Scientist: The site on this target, a STAS/SEC14 domain-containing protein from Hymenobacter, poses a mixed problem. Its helices offer a greasy surface (Val70, Val98, Phe99, Leu102, Ala103, with Pro67 at one edge), yet Arg101 and Asp106 put charge beside it. A binder has to cover the grease without leaving the charges unanswered. Here are the sequences.

Target: MPPSLYFENPAGRLLADAQGFVRLEWLPGSGDGAAVRAVFEQALVLLTSTGWLRMLINQQHLTPFTPEIVQWLLTDWFPRATGPGYYRWGAILSADNVFARLATTDMVGQARAQHQMLYQYFEEEPAAINWLLSQY

Starting minibinder, the first baseline: NESEEEAEIRKQALGFIISELKLFKKILKALKKSKKKSKTRDFYIRALERQIKILEELKKEVKALIAAQ

A model of the two together, with the target as the first chain:
Amino acid sequence: MPPSLYFENPAGRLLADAQGFVRLEWLPGSGDGAAVRAVFEQALVLLTSTGWLRMLINQQHLTPFTPEIVQWLLTDWFPRATGPGYYRWGAILSADNVFARLATTDMVGQARAQHQMLYQYFEEEPAAINWLLSQY
Amino acid sequence: NESEEEAEIRKQALGFIISELKLFKKILKALKKSKKKSKTRDFYIRALERQIKILEELKKEVKALIAAQ
Repeated sequence: MPPSLYFENPAGRLLADAQGFVRLEWLPGSGDGAAVRAVFEQALVLLTSTGWLRMLINQQHLTPFTPEIVQWLLTDWFPRATGPGYYRWGAILSADNVFARLATTDMVGQARAQHQMLYQYFEEEPAAINWLLSQY
Repeated sequence: NESEEEAEIRKQALGFIISELKLFKKILKALKKSKKKSKTRDFYIRALERQIKILEELKKEVKALIAAQ
């Protein structure tokens, strides 16, 4: 059963995986702030409509987020997306770009402290999926 | 009588932590020497300082686990 395409724009795509998680795949290229925010907003819509608690996030081709996007995520998106009964676990395929990896690792550490999100980084997808499905 | 596999995993984790610390400290030094100041530069300096602190603490914890073997 292949994952079902839910949304795509120049920044990324979202797929519904029948195993019970959302796939967020960042695409290479310039990060238009509006396109990036749209991916996150649609991820929230999909998580909410499915009731799923898990995302597999492919950051391998991610270009660094701007500081403004990171601030928006921490102050607006994460508070709306998380909490008891909401999105809780993210498995991340690590970014090749060191600044993208640094910015997102730092951001998710702050999100864990403030919003009870649990993130784990992986080099390979099978390990990421195994971890993600073992979380309760 | 801890398994050899567990001991090897801890040794590999320590090696990874040390490599990441070396990389992050190198980048931090380069950014601090940069003549071009910006909000983006300052953002990454702060992120590096936080991550280095976390990795230093993690290094201490892994070393303690290895020493307890």

Colleague: Its helices 1 and 2 face the site. Every structure and every binding effect we discuss is predicted in silico, not measured.

Scientist: Take F43I/L48I first. Both residues sit on the binder's helix 2: Phe43 covers the target's Pro67, Val70 and Ala103, and Leu48 lies against Leu102. What do two isoleucines do?

Colleague: The pair is predicted to be damaging, by a large margin, so the baseline stays. The model no longer settles on one way of docking. Perhaps isoleucine, which lacks an aromatic ring, fills Phe43's place poorly, but the pair can't say which mutation matters more.

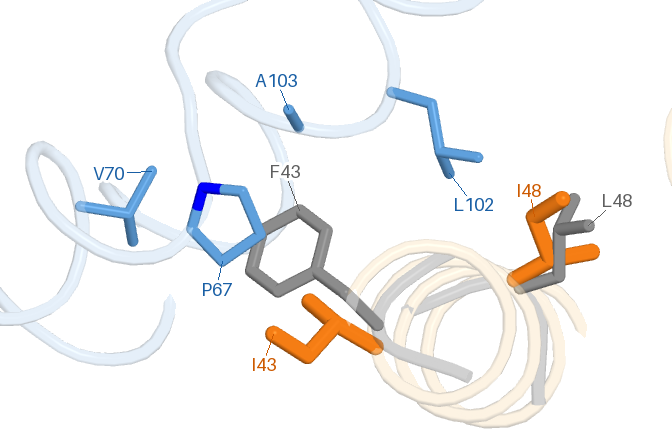
Close-up of F43I/L48I laid onto the earlier design's pose, with the old side chains in gray, the new ones in orange and the target's Pro67, Val70, Leu102 and Ala103 in blue. The close-ups each come from a single predicted structure, whose polar contacts are dashed; the description keeps to bonds found in a majority of the models.

Scientist: Next is L31V/L48K. Leu31, on helix 1, only grazes the target's Phe99, while Leu48 again rests on Leu102.

Colleague: Computed binding goes down sharply, and the baseline is unchanged. Again there is no reliable docked arrangement. A likely contributor is the lysine, which brings a positive charge to a spot where leucine met a greasy residue.

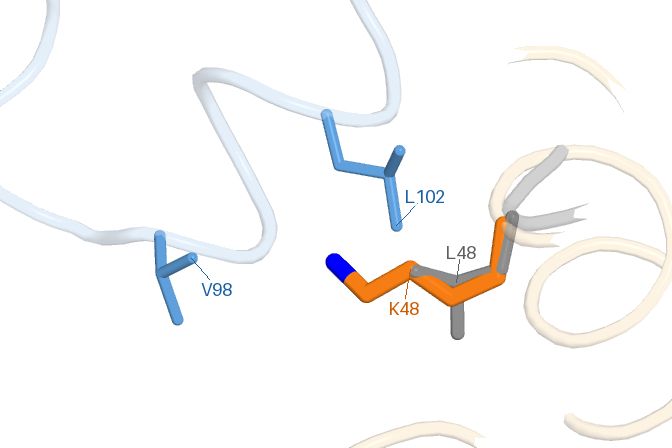
Close-up of L48K laid onto the earlier design's pose, near the target's Val98 and Leu102.

Scientist: And T40F/A47Q, both on helix 2? Thr40 has a marginal contact with Pro67, and Ala47 sits against Asp106.

Colleague: This variant is computed to be strongly unfavorable. The baseline holds, and the predicted complex loses its definition. Glutamine is much bulkier than alanine and may crowd the helix, though T40F could share the blame.

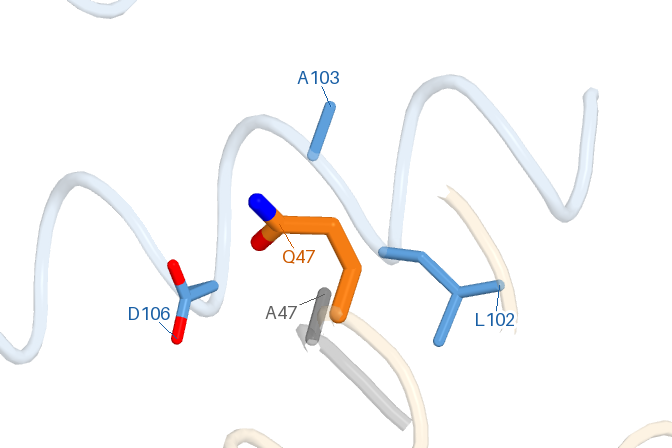
Close-up of A47Q beside the target's Leu102, Ala103 and Asp106.

Scientist: Y44F/L48I removes a hydroxyl from Tyr44, which touches Phe99 and Ala103, and reshapes Leu48 on Leu102.

Colleague: Predicted affinity decreases a great deal, so we keep the baseline. No dependable pose comes out, so there are no new contacts to read. Losing the tyrosine's polar group may matter, but L48I is present here too, as it was in the first variant.

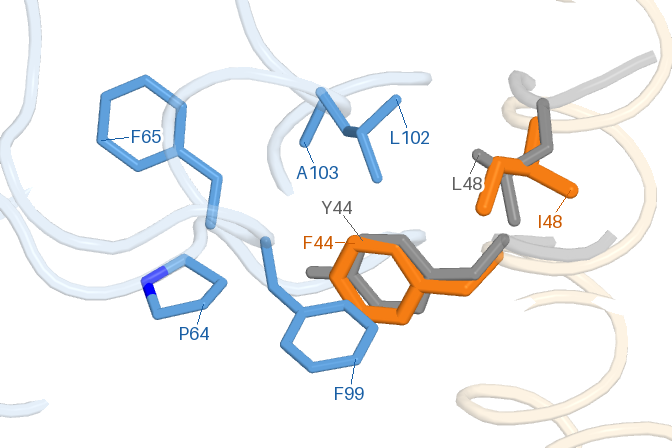
Close-up of Y44F/L48I, with the target's Pro64, Phe65, Phe99, Leu102 and Ala103.

Scientist: What about Q12K/L48A? Gln12, on helix 1, has no steady contact with the target. Leu48 still covers Leu102.

Colleague: This one is computed to be favorable, and it becomes the baseline. Ala48 now merely brushes Leu102, but other binder residues gain: Glu20 forms a salt bridge with Arg101, Leu23 meets Val98, and Leu31 settles against Phe99. Plausibly the smaller side chain lets helix 1 sit closer. Lys12 still touches nothing, but its share isn't isolated.

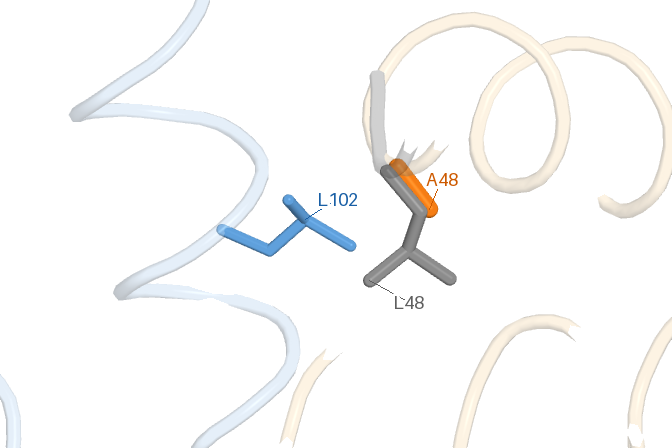
Close-up of L48A next to the target's Leu102.

Scientist: From that baseline, A13E/I27L. Ala13 is away from the target, and Ile27, on helix 1, contacts Val98 and Phe99.

Colleague: It is predicted to be tolerated, with essentially no change, so it isn't carried forward. Leu27 keeps both contacts, as one might expect from a greasy side chain of the same size, although Leu31 loses its hold on Phe99.

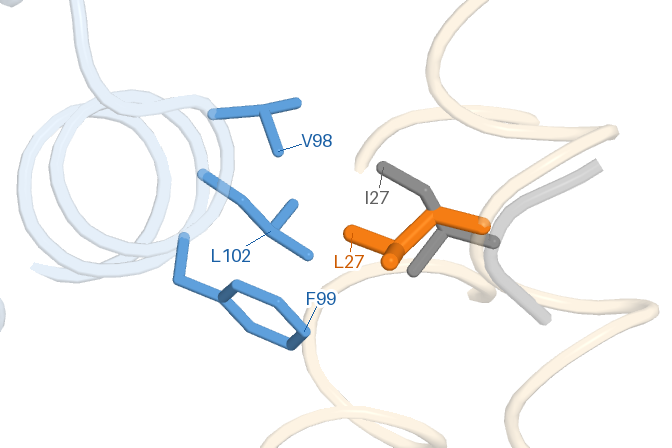
Close-up of I27L, with the target's Val98, Phe99 and Leu102.

Scientist: K39Y/F43H? Lys39 makes no lasting contact, and Phe43 covers Pro67, Val70 and Ala103.

Colleague: Expected to hurt, and badly; the baseline remains. The docking is no longer well defined. Histidine keeps an aromatic ring but is more polar than phenylalanine, which probably suits this greasy patch less. K39Y can't be ruled out as a cause.

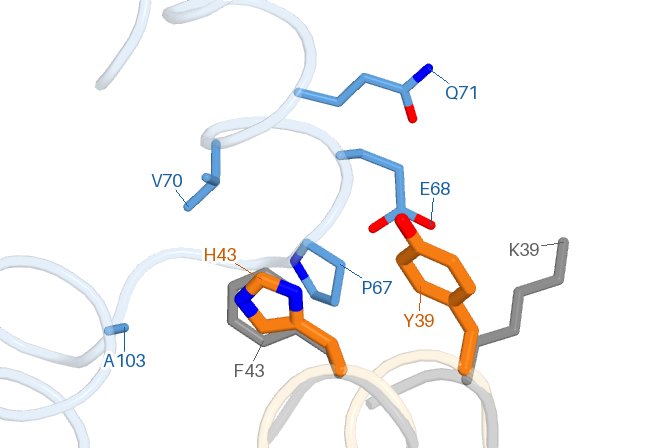
Close-up of F43H/K39Y laid onto the earlier design's pose, with the target's Pro67, Glu68, Val70, Gln71 and Ala103.

Scientist: Then A47Q/A48S, neighbors on helix 2. Ala47 now touches both Leu102 and Asp106, and Ala48 skims Leu102.

Colleague: Computed binding drops steeply, and the baseline stands. Once more the model can't place the binder with confidence. A47Q has now appeared in two failing variants with different partners, which makes crowding by glutamine a reasonable suspicion, not a proven one.

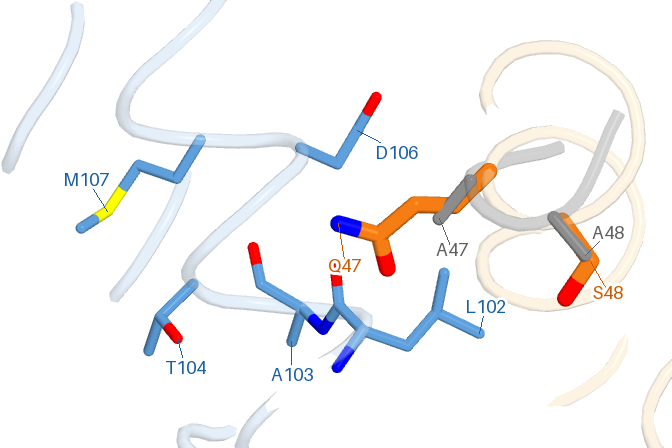
Close-up of A47Q/A48S laid onto the earlier design's pose, with the target's Leu102, Ala103, Thr104, Asp106 and Met107.

Scientist: L23T/T40L swaps character at two places: Leu23 on helix 1 touches Val98, and Thr40 on helix 2 barely reaches Pro67.

Colleague: That is predicted to be advantageous, and the variant is the new baseline. Leu40 now lies firmly against Pro67, a sensible match of greasy with greasy, and Thr23 still meets Val98. There is a price: Leu31 lets go of Phe99, and Tyr44 of Ala103. The two mutations' shares aren't separated.

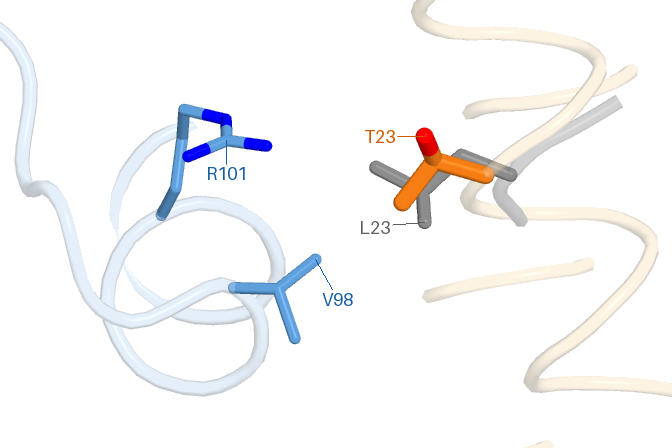
Close-up of L23T, with the target's Val98 and Arg101.

Scientist: Now E20F/F43H. Glu20, on helix 1, holds the salt bridge to Arg101; Phe43 has its usual three partners.

Colleague: Predicted affinity falls heavily, and we stay with the baseline. No trustworthy pose survives. Phenylalanine can't answer Arg101's charge, and F43H puts a more polar ring on the greasy patch again, so either could contribute.

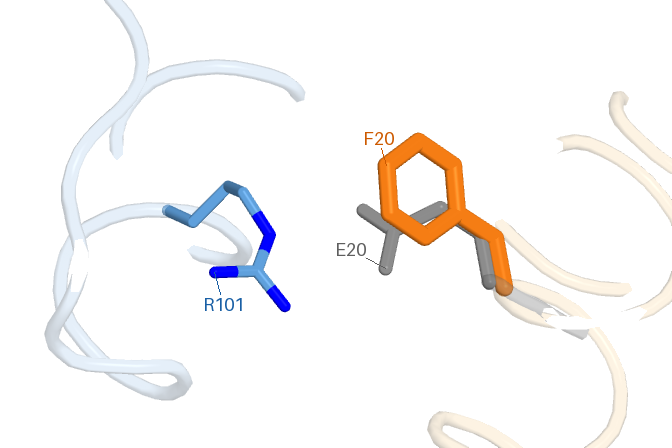
Close-up of E20F laid onto the earlier design's pose, beside the target's Arg101.

Scientist: K11Y/F43W keeps position 43 aromatic but makes it larger. Lys11 is clear of the target.

Colleague: No real difference: the variant is predicted to be tolerated, and the baseline isn't replaced. Trp43 keeps Pro67, Val70 and Ala103, consistent with a big, mostly greasy ring suiting this spot. Tyr11 finds no steady partner.

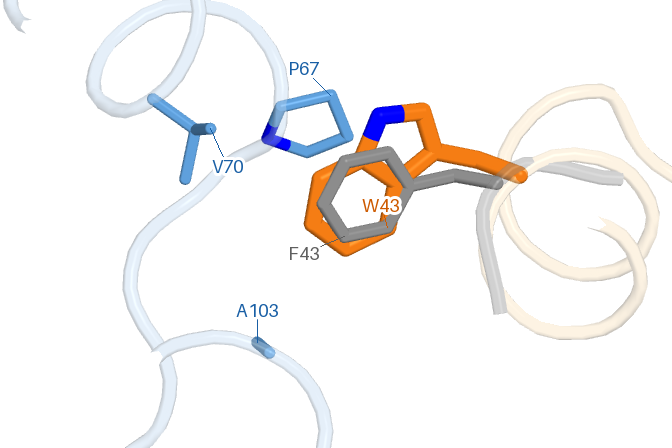
Close-up of F43W, with the target's Pro67, Val70 and Ala103.

Scientist: F43Y/Y44W alters two adjacent aromatics. Phe43 covers Pro67, Val70 and Ala103, and Tyr44 now touches Phe99.

Colleague: It is computed to be very unfavorable, so the baseline stays put. Tyr43 retains only Pro67. Trp44 spreads over Pro64, Phe99, Leu102 and Ala103, and Gln51 gains a hydrogen bond to Thr105. Those gains evidently don't compensate in the prediction; the added hydroxyl at position 43 may fit the greasy patch poorly.

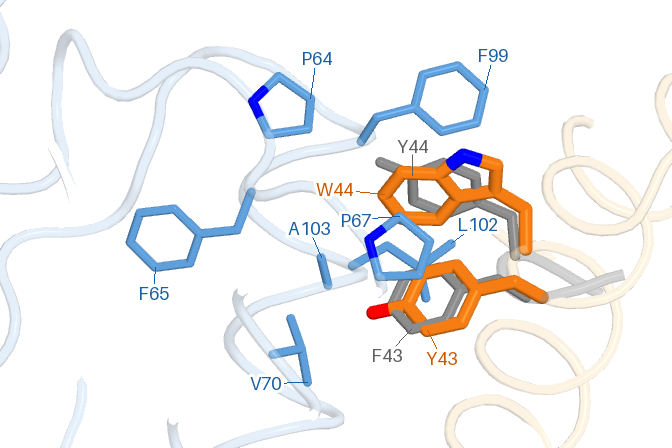
Close-up of Y44W/F43Y, with the target's Pro64, Phe65, Pro67, Val70, Phe99, Leu102 and Ala103.

Scientist: And F16S/F43M? Phe16, on helix 1, scarcely meets the target's Glu123. Methionine at 43 is greasy but not aromatic.

Colleague: A large loss in computed binding, and no new baseline. Met43 keeps Pro67 and Val70 but loses Ala103, and Ser16 touches nothing. Lys39 picks up a salt bridge with Glu68, and Tyr44 regains Ala103, without rescuing the variant. The missing ring is one possible reason.

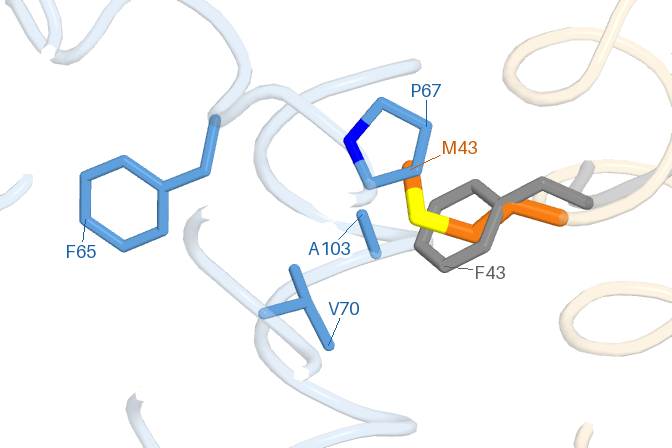
Close-up of F43M, with the target's Phe65, Pro67, Val70 and Ala103.

Scientist: Back to helix 1 with F24Y/I27M. Phe24 sits on Leu102, and Ile27 on Val98 and Phe99.

Colleague: The variant is expected to hurt, plainly though less drastically, so the baseline is kept. Oddly, both residues gain partners: Tyr24 adds Val98, and Met27 adds Leu102. Gln51 does lose its hydrogen bond to Asp106, but the contacts alone don't settle the cause.

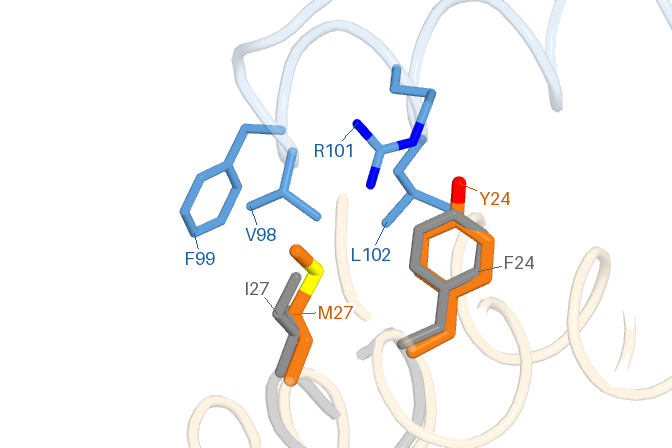
Close-up of I27M/F24Y, with the target's Val98, Phe99, Arg101 and Leu102.

Scientist: Q51R/L58E, both on helix 2. Gln51 contacts Leu102, Thr105 and Asp106, with a hydrogen bond to Asp106. Leu58 is off the interface.

Colleague: Computed binding goes up, and this variant takes over as the baseline. Arg51 keeps all three neighbors, with its hydrogen bond now to Thr105. A positive charge near Asp106 is a likely benefit. Glu58 makes no steady contact, so any contribution from it is unexplained.

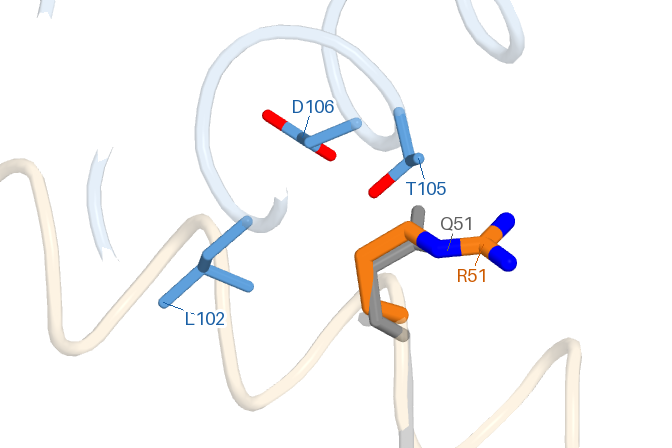
Close-up of Q51R, with the target's Leu102, Thr105 and Asp106.

Scientist: F24I/R50I, then. Phe24 covers Leu102, and Arg50, on helix 2, forms a salt bridge with Asp106.

Colleague: Predicted to be severely damaging; the baseline survives. Ile24 still meets Leu102, and Ile50 touches Thr105 and Asp106, but the salt bridge is gone. Phe43 also loses Val70, Ala47 loses Asp106, and Ala48 loses Leu102. Leaving Asp106's charge without that partner is a probable factor, though F24I is there too.

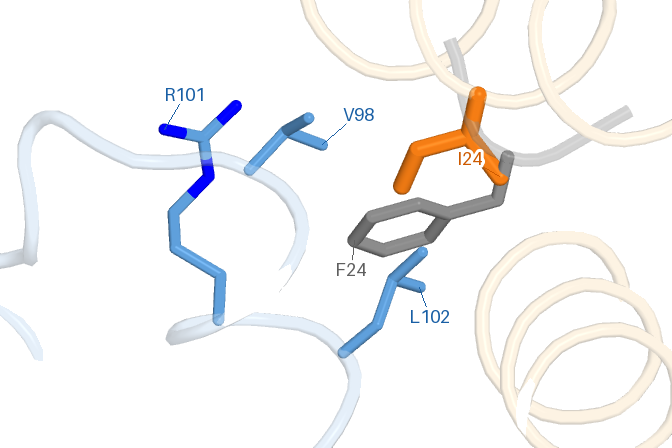
Close-up of F24I, with the target's Val98, Arg101 and Leu102.

Scientist: So which design finishes on top?

Colleague: The Q51R/L58E variant, which also carries Q12K, L48A, L23T and T40L. Its predicted affinity is far above the starting design's.

Best design: NESEEEAEIRKKALGFIISELKTFKKILKALKKSKKKSKLRDFYIRAAERRIKILEEEKKEVKALIAAQ

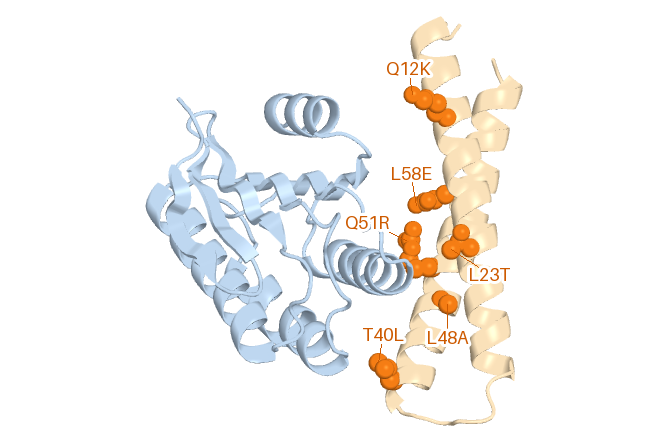
The whole final complex, with the target in pale blue, the binder in pale orange and the side chains that differ from the start as orange spheres.

Scientist: What does this target want from a binder, then?

Colleague: The predictions favor a large, greasy aromatic at position 43, over Pro67, Val70 and Ala103. Phenylalanine and tryptophan do equally well, while every variant with isoleucine, histidine, tyrosine or methionine there falls far behind, always alongside a second mutation. Near Pro67, leucine at 40 looks useful. On helix 1, Ile27 or leucine suits Val98 and Phe99, threonine at 23 is acceptable beside Val98, and Phe24 on Leu102 is best left alone, since both variants that change it lose.

Scientist: And the charges?

Colleague: Answer them with opposites: Glu20 for Arg101, Arg50 for Asp106, and arginine at 51 close by. Keep 47 and 48 small, as alanines, and avoid glutamine at 47 or lysine at 48. Keep Tyr44 as well, since both variants that replace it do badly. Most of these lessons come from paired mutations, so they are leanings, and whether any of these designs truly binds remains unknown.